# Fitting a nanobody to L-dopachrome isomerase

The surface this nanobody covers on L-dopachrome isomerase from Cyanophyceae is made mostly of helices and loops, with hydrophobic side chains lying among charged and polar ones.

Target sequence: MPFLRIETNHEFNQDVIQNVITQVTDQVHINKGDPKEMILVVVNTKVNVAFGGDYDKPAAVVQLLSLKMSAEVTKKLTECISDILLERFNVPANRMYIFFQEFTQMHLVGWNRKIFTEILGVENLDSPELAQKQAEAQKKS

Starting nanobody sequence: QLQLVESGGGLVQAGGSMRLSCAASRNISSFFLGWHRQAPGKQRELVAKIFFSLTAYADSVKGRFTISRDNTKNTVYLQMNSLKVEDTAVYYCAASYIGEEEDYWGQGTQVTVSS

All structures and effects described here come from comparing computed predictions, and none is measured. Numbering runs sequentially along each chain and follows no antibody scheme. Substitutions are always in the binder, whose recognition loops are CDR1, CDR2 and CDR3. Each variant is built on, and compared with, the best design so far, called the template.

## 1. T55V

How would T55V change the binder's predicted engagement with the target?

Result: It leaves engagement about the same. Valine replaces a hydroxyl in CDR2 with a methyl group, but neither design docks reliably enough to assign contacts. The starting design remains the template.

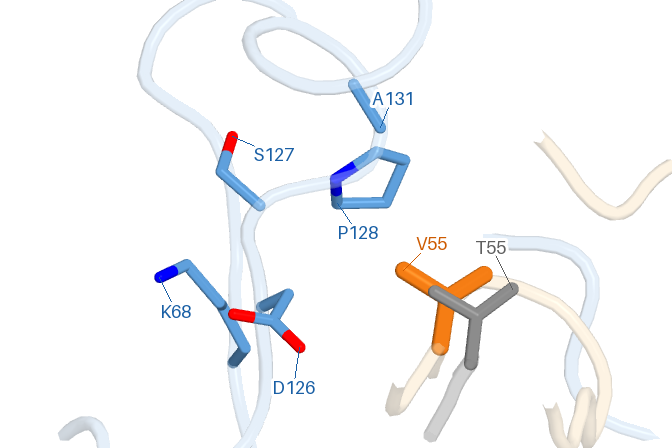
T55V near target D126, S127 and P128, with the old side chain gray, the new one orange and target residues blue. Throughout, dashed lines are the polar contacts of just the one model drawn; the text follows the consensus of the predictions, so the two can differ.

## 2. K49Y and F52H

Do K49Y and F52H weaken the modelled interaction?

Result: Yes, they are predicted to weaken it. CDR2 trades a positive charge for an aromatic ring, and a phenyl ring for a more polar one. With the binder's placement uncertain, contacts cannot explain the decline. Neither substitution is kept.

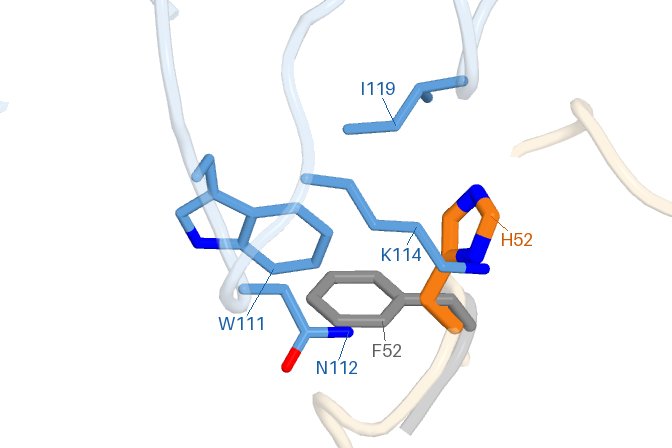
F52H near target W111, K114 and I119, with the old binder laid onto the new pose.

## 3. A56W and Y57R

Weaker or stronger: the binder with A56W and Y57R?

Result: Neither, by prediction. Adding a bulky indole and a positive charge to CDR2 leaves the binding geometry unresolved, and the template stays.

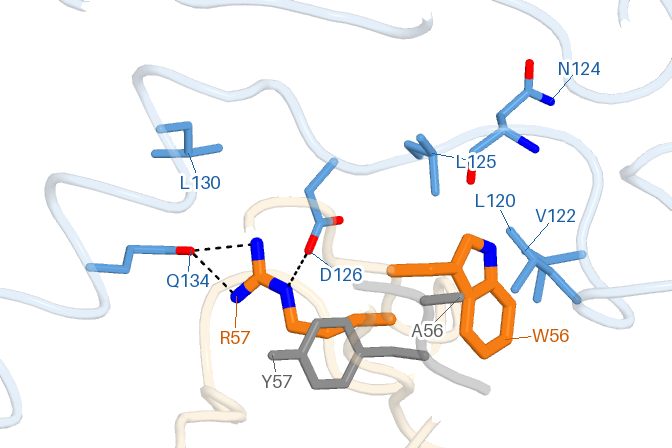
A56W and Y57R near target V122, L125 and D126.

## 4. K49L and F51Y

Are K49L and F51Y expected to increase affinity?

Result: No; a decrease is expected. Both variants that remove binder K49 fare worse, hinting that this CDR2 lysine is useful, but each has a second substitution and lacks a dependable placement. The pair is dropped.

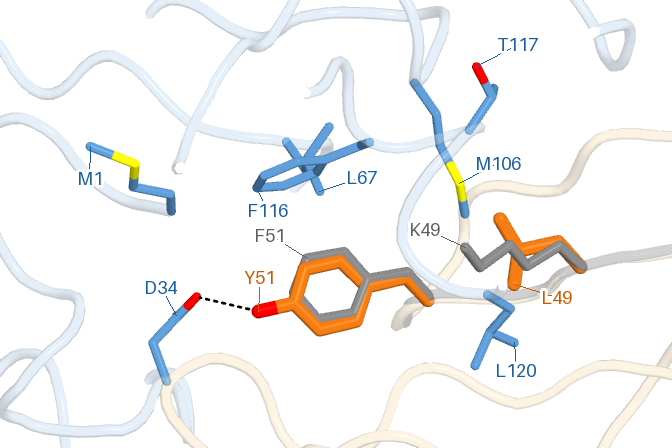
K49L and F51Y near target L67, F116 and L120, with the old binder laid onto the new pose.

## 5. S30E and Y57H

Do S30E and Y57H reduce predicted affinity?

Result: No, it seems steady. An acid in CDR1 and a smaller ring in CDR2 still give no well-defined interface, so the template stands.

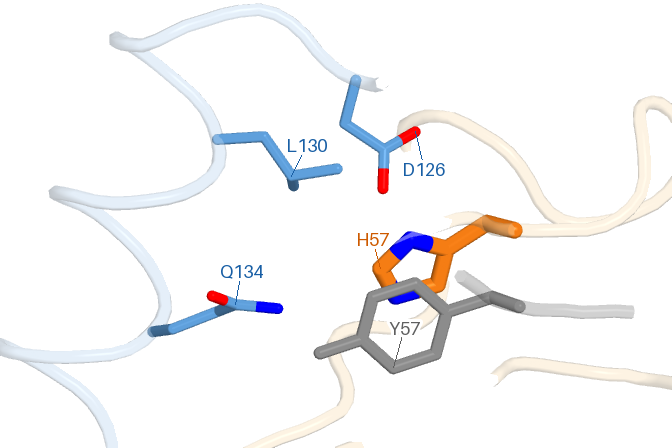
Y57H near target D126, L130 and Q134.

## 6. F51Y and F52W

Are F51Y and F52W a gain-of-affinity pair?

Result: No, predicted affinity is essentially unchanged. Both CDR2 rings grow and acquire hydrogen-bond donors, yet the binder finds no settled position. The starting design is retained.

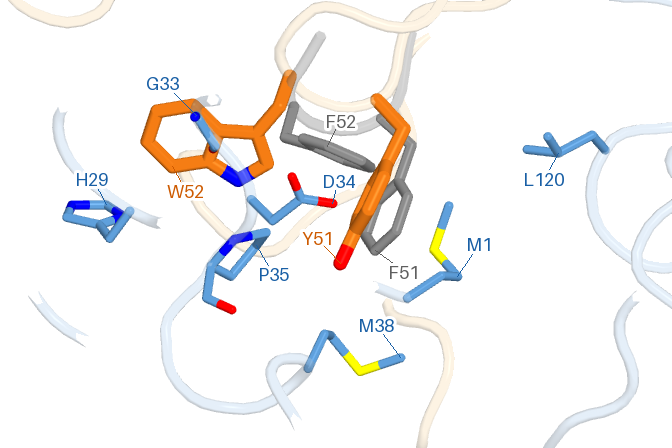
F51Y and F52W near target P35, M38 and L120.

## 7. S53Q and L54Y

How would S53Q and L54Y change engagement with the target?

Result: They strengthen predicted engagement, and a defined interface appears. In CDR2, Q53 lies against target G33 and hydrogen-bonds to target D34 and the backbone of K32. Binder Y54 hydrogen-bonds to the same K32 and D34 while resting against target D34, L67 and L125.

Glutamine reaches farther than serine, and tyrosine suits a boundary between charged and hydrophobic surfaces. Either or both may anchor the loop, and both enter the template.

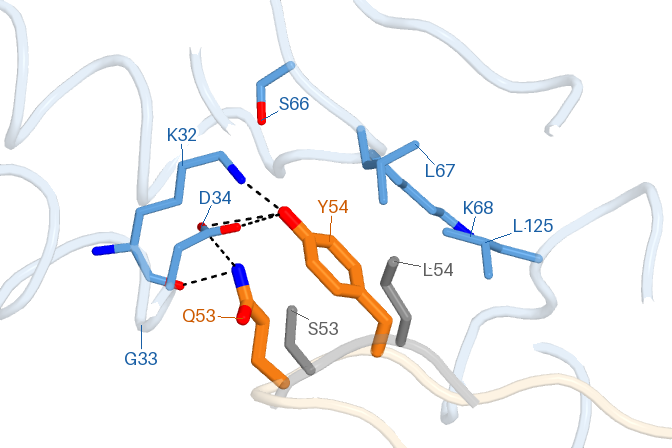
S53Q and L54Y near target K32, D34, L67 and L125.

## 8. T55V and S96R

Do T55V and S96R weaken the interaction?

Result: No, the modelled interaction tightens. Binder V55 keeps the backbone-to-backbone hydrogen bond with target D126 and replaces threonine's additional hydrogen bond with close packing. In CDR3, S96 has no stable partner, whereas the longer R96 hydrogen-bonds to the backbone of target I119. Binder N81 also meets target Q138.

T55V alone was neutral, but on a template without a defined interface, so the credit cannot be divided. Both are carried forward.

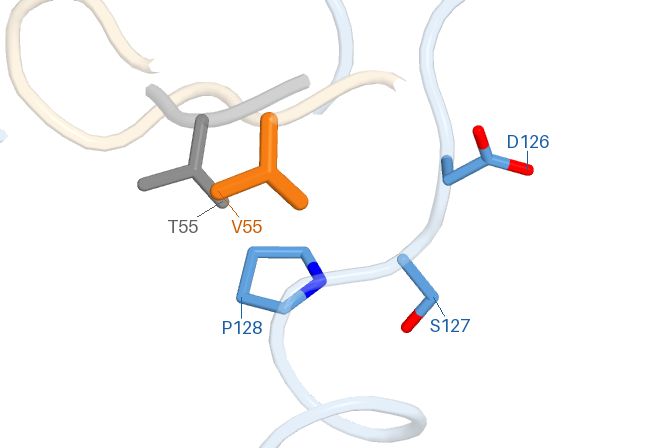
T55V beside target D126, S127 and P128.

## 9. F32L and F51W

Weaker or stronger: the binder with F32L and F51W?

Result: Stronger, by prediction. In CDR1, L32 keeps target L120 but gives up M1 and I119. In CDR2, W51 also keeps target L120 while exchanging M1, L67 and L125 for M38 and F116. Binder I98 gains target I119, and binder F52 leaves target M1.

Shrinking one hydrophobic side chain while enlarging another may fit this nonpolar patch better. Both join the template.

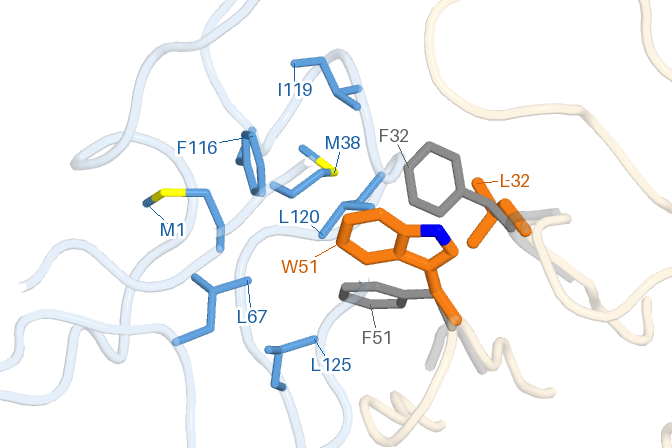
F32L and F51W near target M38, F116, I119 and L120.

## 10. A56V and G99L

Are A56V and G99L expected to increase affinity?

Result: No; a large decrease is expected. Binder V56 adds target L125 to alanine's contact with V122. In CDR3, L99 leans on target W111, where glycine only grazes W111 and N112. Binder Y54 loses target K68, while binder W51 and Q79 gain target M1 and Q138, respectively.

These contacts do not readily explain so large a drop. The pair is discarded.

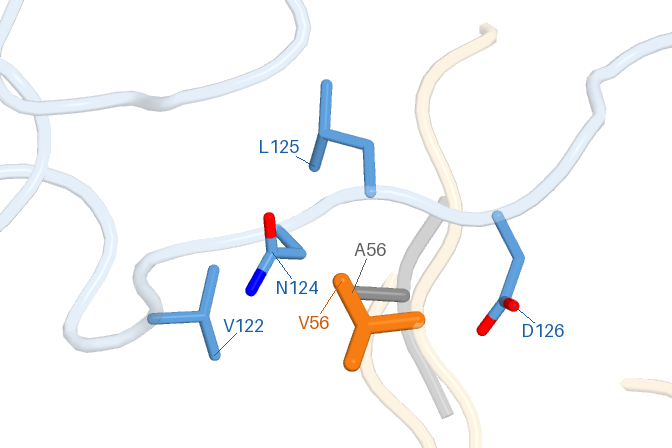
A56V near target V122, N124 and L125.

## 11. A56K and E101G

Do A56K and E101G reduce affinity?

Result: No, computed affinity seems steady. Binder K56 retains target V122 and extends to touch and hydrogen-bond with N124. In CDR3, glycine removes E101's faint contact with target K114. The effects may be small or may cancel, and the template is unchanged.

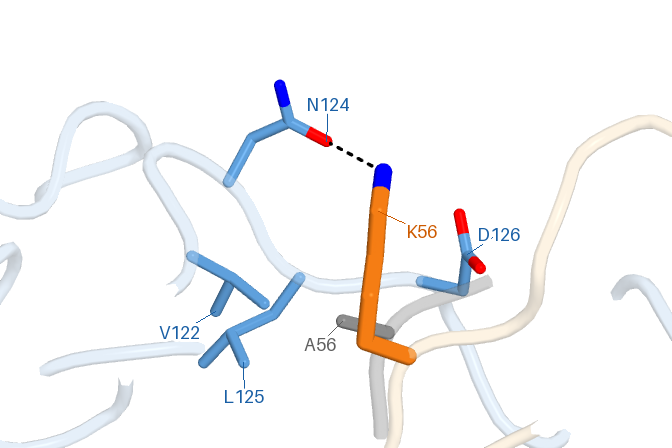
A56K near target V122 and N124.

## 12. V55A and I98R

Are V55A and I98R a gain-of-affinity pair?

Result: No, they sharply reduce predicted affinity. Binder A55 keeps its backbone bond to target D126 but loses valine's packing against D126 and P128. Binder R98 trades isoleucine's contact with target I119 for a salt bridge to target E37. The binder shifts, and its R96 loses the bond to target I119.

The salt bridge apparently cannot make up for the disrupted fit. Neither substitution is kept.

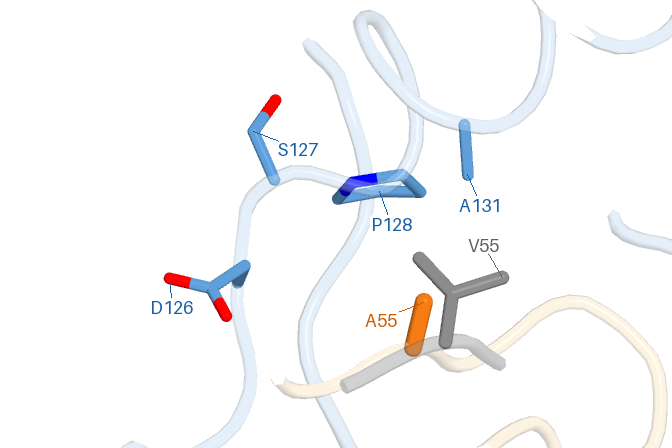
V55A near target D126, S127 and P128.

## 13. G99D

How would G99D change engagement with the target?

Result: It strengthens modelled engagement. Binder D99 settles against target W111, which glycine only brushes, and the neighbouring binder I98 gains target M38.

Aspartate may steady CDR3 in a useful shape. Leucine also reaches W111 in variant 10, so either side-chain character matters or A56V masks a benefit there. G99D enters the template.

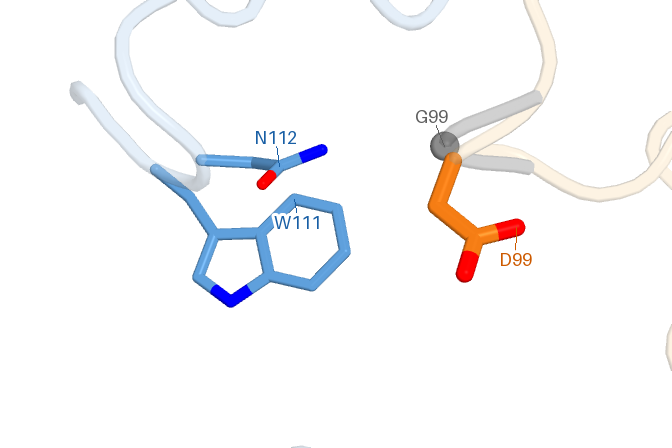
G99D beside target W111 and N112.

## 14. Y54L and I98L

Do Y54L and I98L weaken the interaction?

Result: Yes, the predicted interaction weakens greatly. Binder L54 still touches target L67 and L125, but loses K68 and cannot make tyrosine's hydrogen bonds to K32 and D34. Binder L98 retains target W111 and I119 but loses M38. Binder Q53 also lets go of target G33 and D34, and binder V55 of target P128, although binder S30 gains a hydrogen bond to target E37.

Lost polar anchoring and altered branching could both contribute. The template stays.

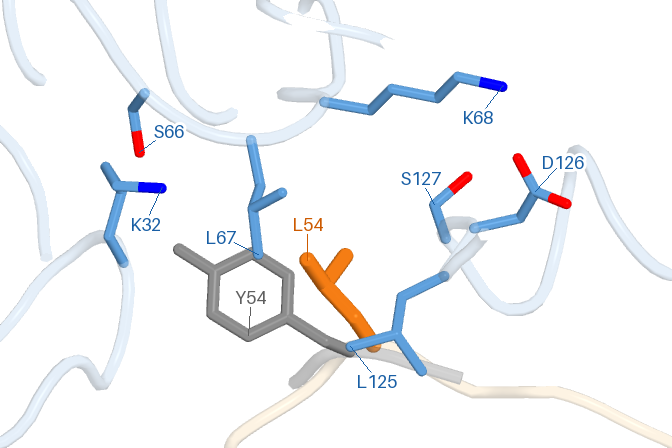
Y54L near target K32, L67, K68 and L125.

## 15. F52A and Q53G

Weaker or stronger: the binder with F52A and Q53G?

Result: Much weaker, by prediction. Binder A52 only skims target P35, against which the phenyl ring rests. Binder G53 loses glutamine's hydrogen bonds to target K32 and D34 and its contact with G33, and binder V55 parts from target P128. Trimming both side chains probably loosens CDR2's hold on this edge of the site. The pair is dropped.

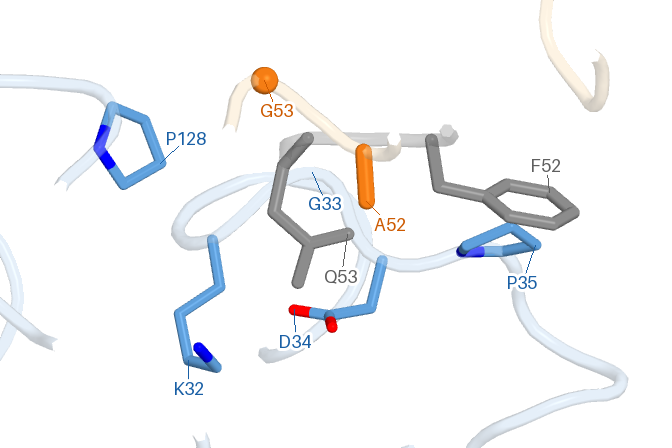
F52A and Q53G near target K32, G33, D34 and P35.

## 16. F52A and Y54L

Are F52A and Y54L expected to increase affinity?

Result: No; a steep decrease is expected. The binder shifts, moving A52 from target P35 to G33 and D34. Binder L54 keeps target L67 and L125 and adds D126 and S127, but loses the hydrogen bonds to K32 and D34. Binder Q53 loses target K32 and G33, and binder W51 exchanges target F116 for P35.

New contacts from binder S30 to target P35 and E37 seem a poor replacement for the original CDR2 arrangement. The template stands.

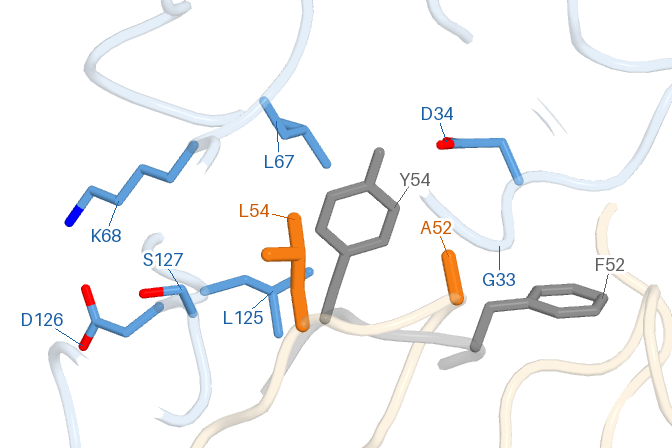
F52A and Y54L near target G33, D34, L67 and L125.

## 17. V55K and R96F

Do V55K and R96F reduce affinity?

Result: Yes, computed affinity seems to fall sharply. Binder K55 loses the backbone bond to target D126 and valine's snug fit against D126 and P128. Binder F96, with no side-chain donor, loses target I119 and finds no lasting partner. Binder K49 still touches target L120 but no longer bonds to its backbone, and binder L32 moves from L120 to I119.

Losing bonds to the target backbone plausibly explains the decline. Neither substitution is retained.

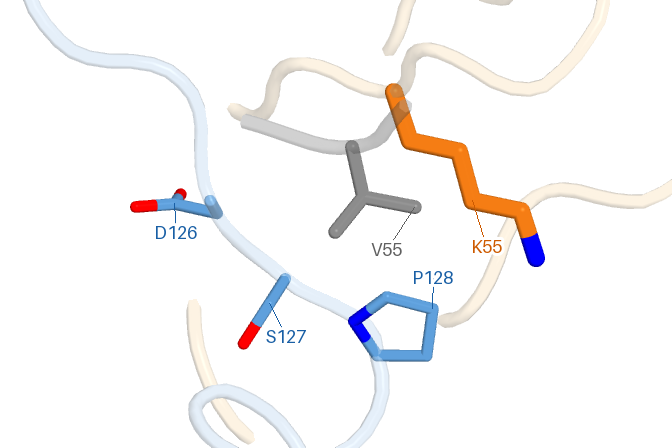
V55K near target D126, S127 and P128.

## 18. F52M and D99H

Are F52M and D99H a gain-of-affinity pair?

Result: No, they greatly reduce predicted affinity. Binder M52 still meets target P35 and binder H99 still meets target W111, while binder I98 loses target M38.

Such modest changes explain little of the drop. The rigid ring at binder position 52 or the small acid at 99 may matter beyond simple contact. The template is kept.

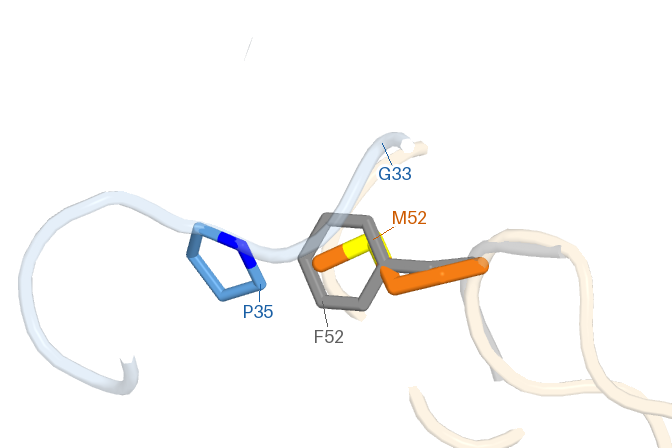
F52M beside target G33 and P35.

## What this target wants from a binder

The best design is variant 13, carrying F32L, F51W, S53Q, L54Y, T55V, S96R and G99D. It is predicted to engage the target far better than the starting design, with moderate confidence in its interface.

Final sequence: QLQLVESGGGLVQAGGSMRLSCAASRNISSFLLGWHRQAPGKQRELVAKIWFQYVAYADSVKGRFTISRDNTKNTVYLQMNSLKVEDTAVYYCAARYIDEEEDYWGQGTQVTVSS

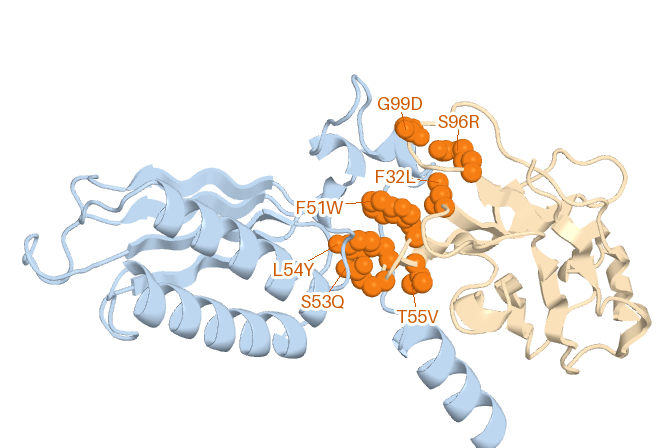
The whole final complex, with the target pale blue, the binder pale orange and side chains that differ from the start as orange spheres.

The predictions favor an interface led by CDR2, though most preferences are inferred from paired substitutions. Aromatic binder residues W51 and F52 cover target F116 and L120, and P35, respectively, with binder L32 also on L120. Binder Q53 and Y54 supply hydrogen bonds to target K32 and D34, and the tyrosine ring covers target L67 and L125. A compact valine at binder position 55 fits target D126 and P128 while allowing backbone pairing. Binder Y57 and framework K62 also hold D126, the latter by a salt bridge, and binder K49 bonds to the backbone of target L120.

In CDR3, the predictions favor a long donor, R96, for the backbone of target I119; a branched hydrophobe, I98, for target M38, W111 and I119; and aspartate at 99 beside target W111. Binder E101 forms a salt bridge with target K114 in the final model, although its value is uncertain.

They disfavor combinations that trim binder positions 52 to 54, replace K49, V55, R96 or I98, or put leucine or histidine at 99. Extra contacts alone are a poor guide, especially when they come at the cost of the CDR2 hydrogen bonds or the bonds to the target backbone.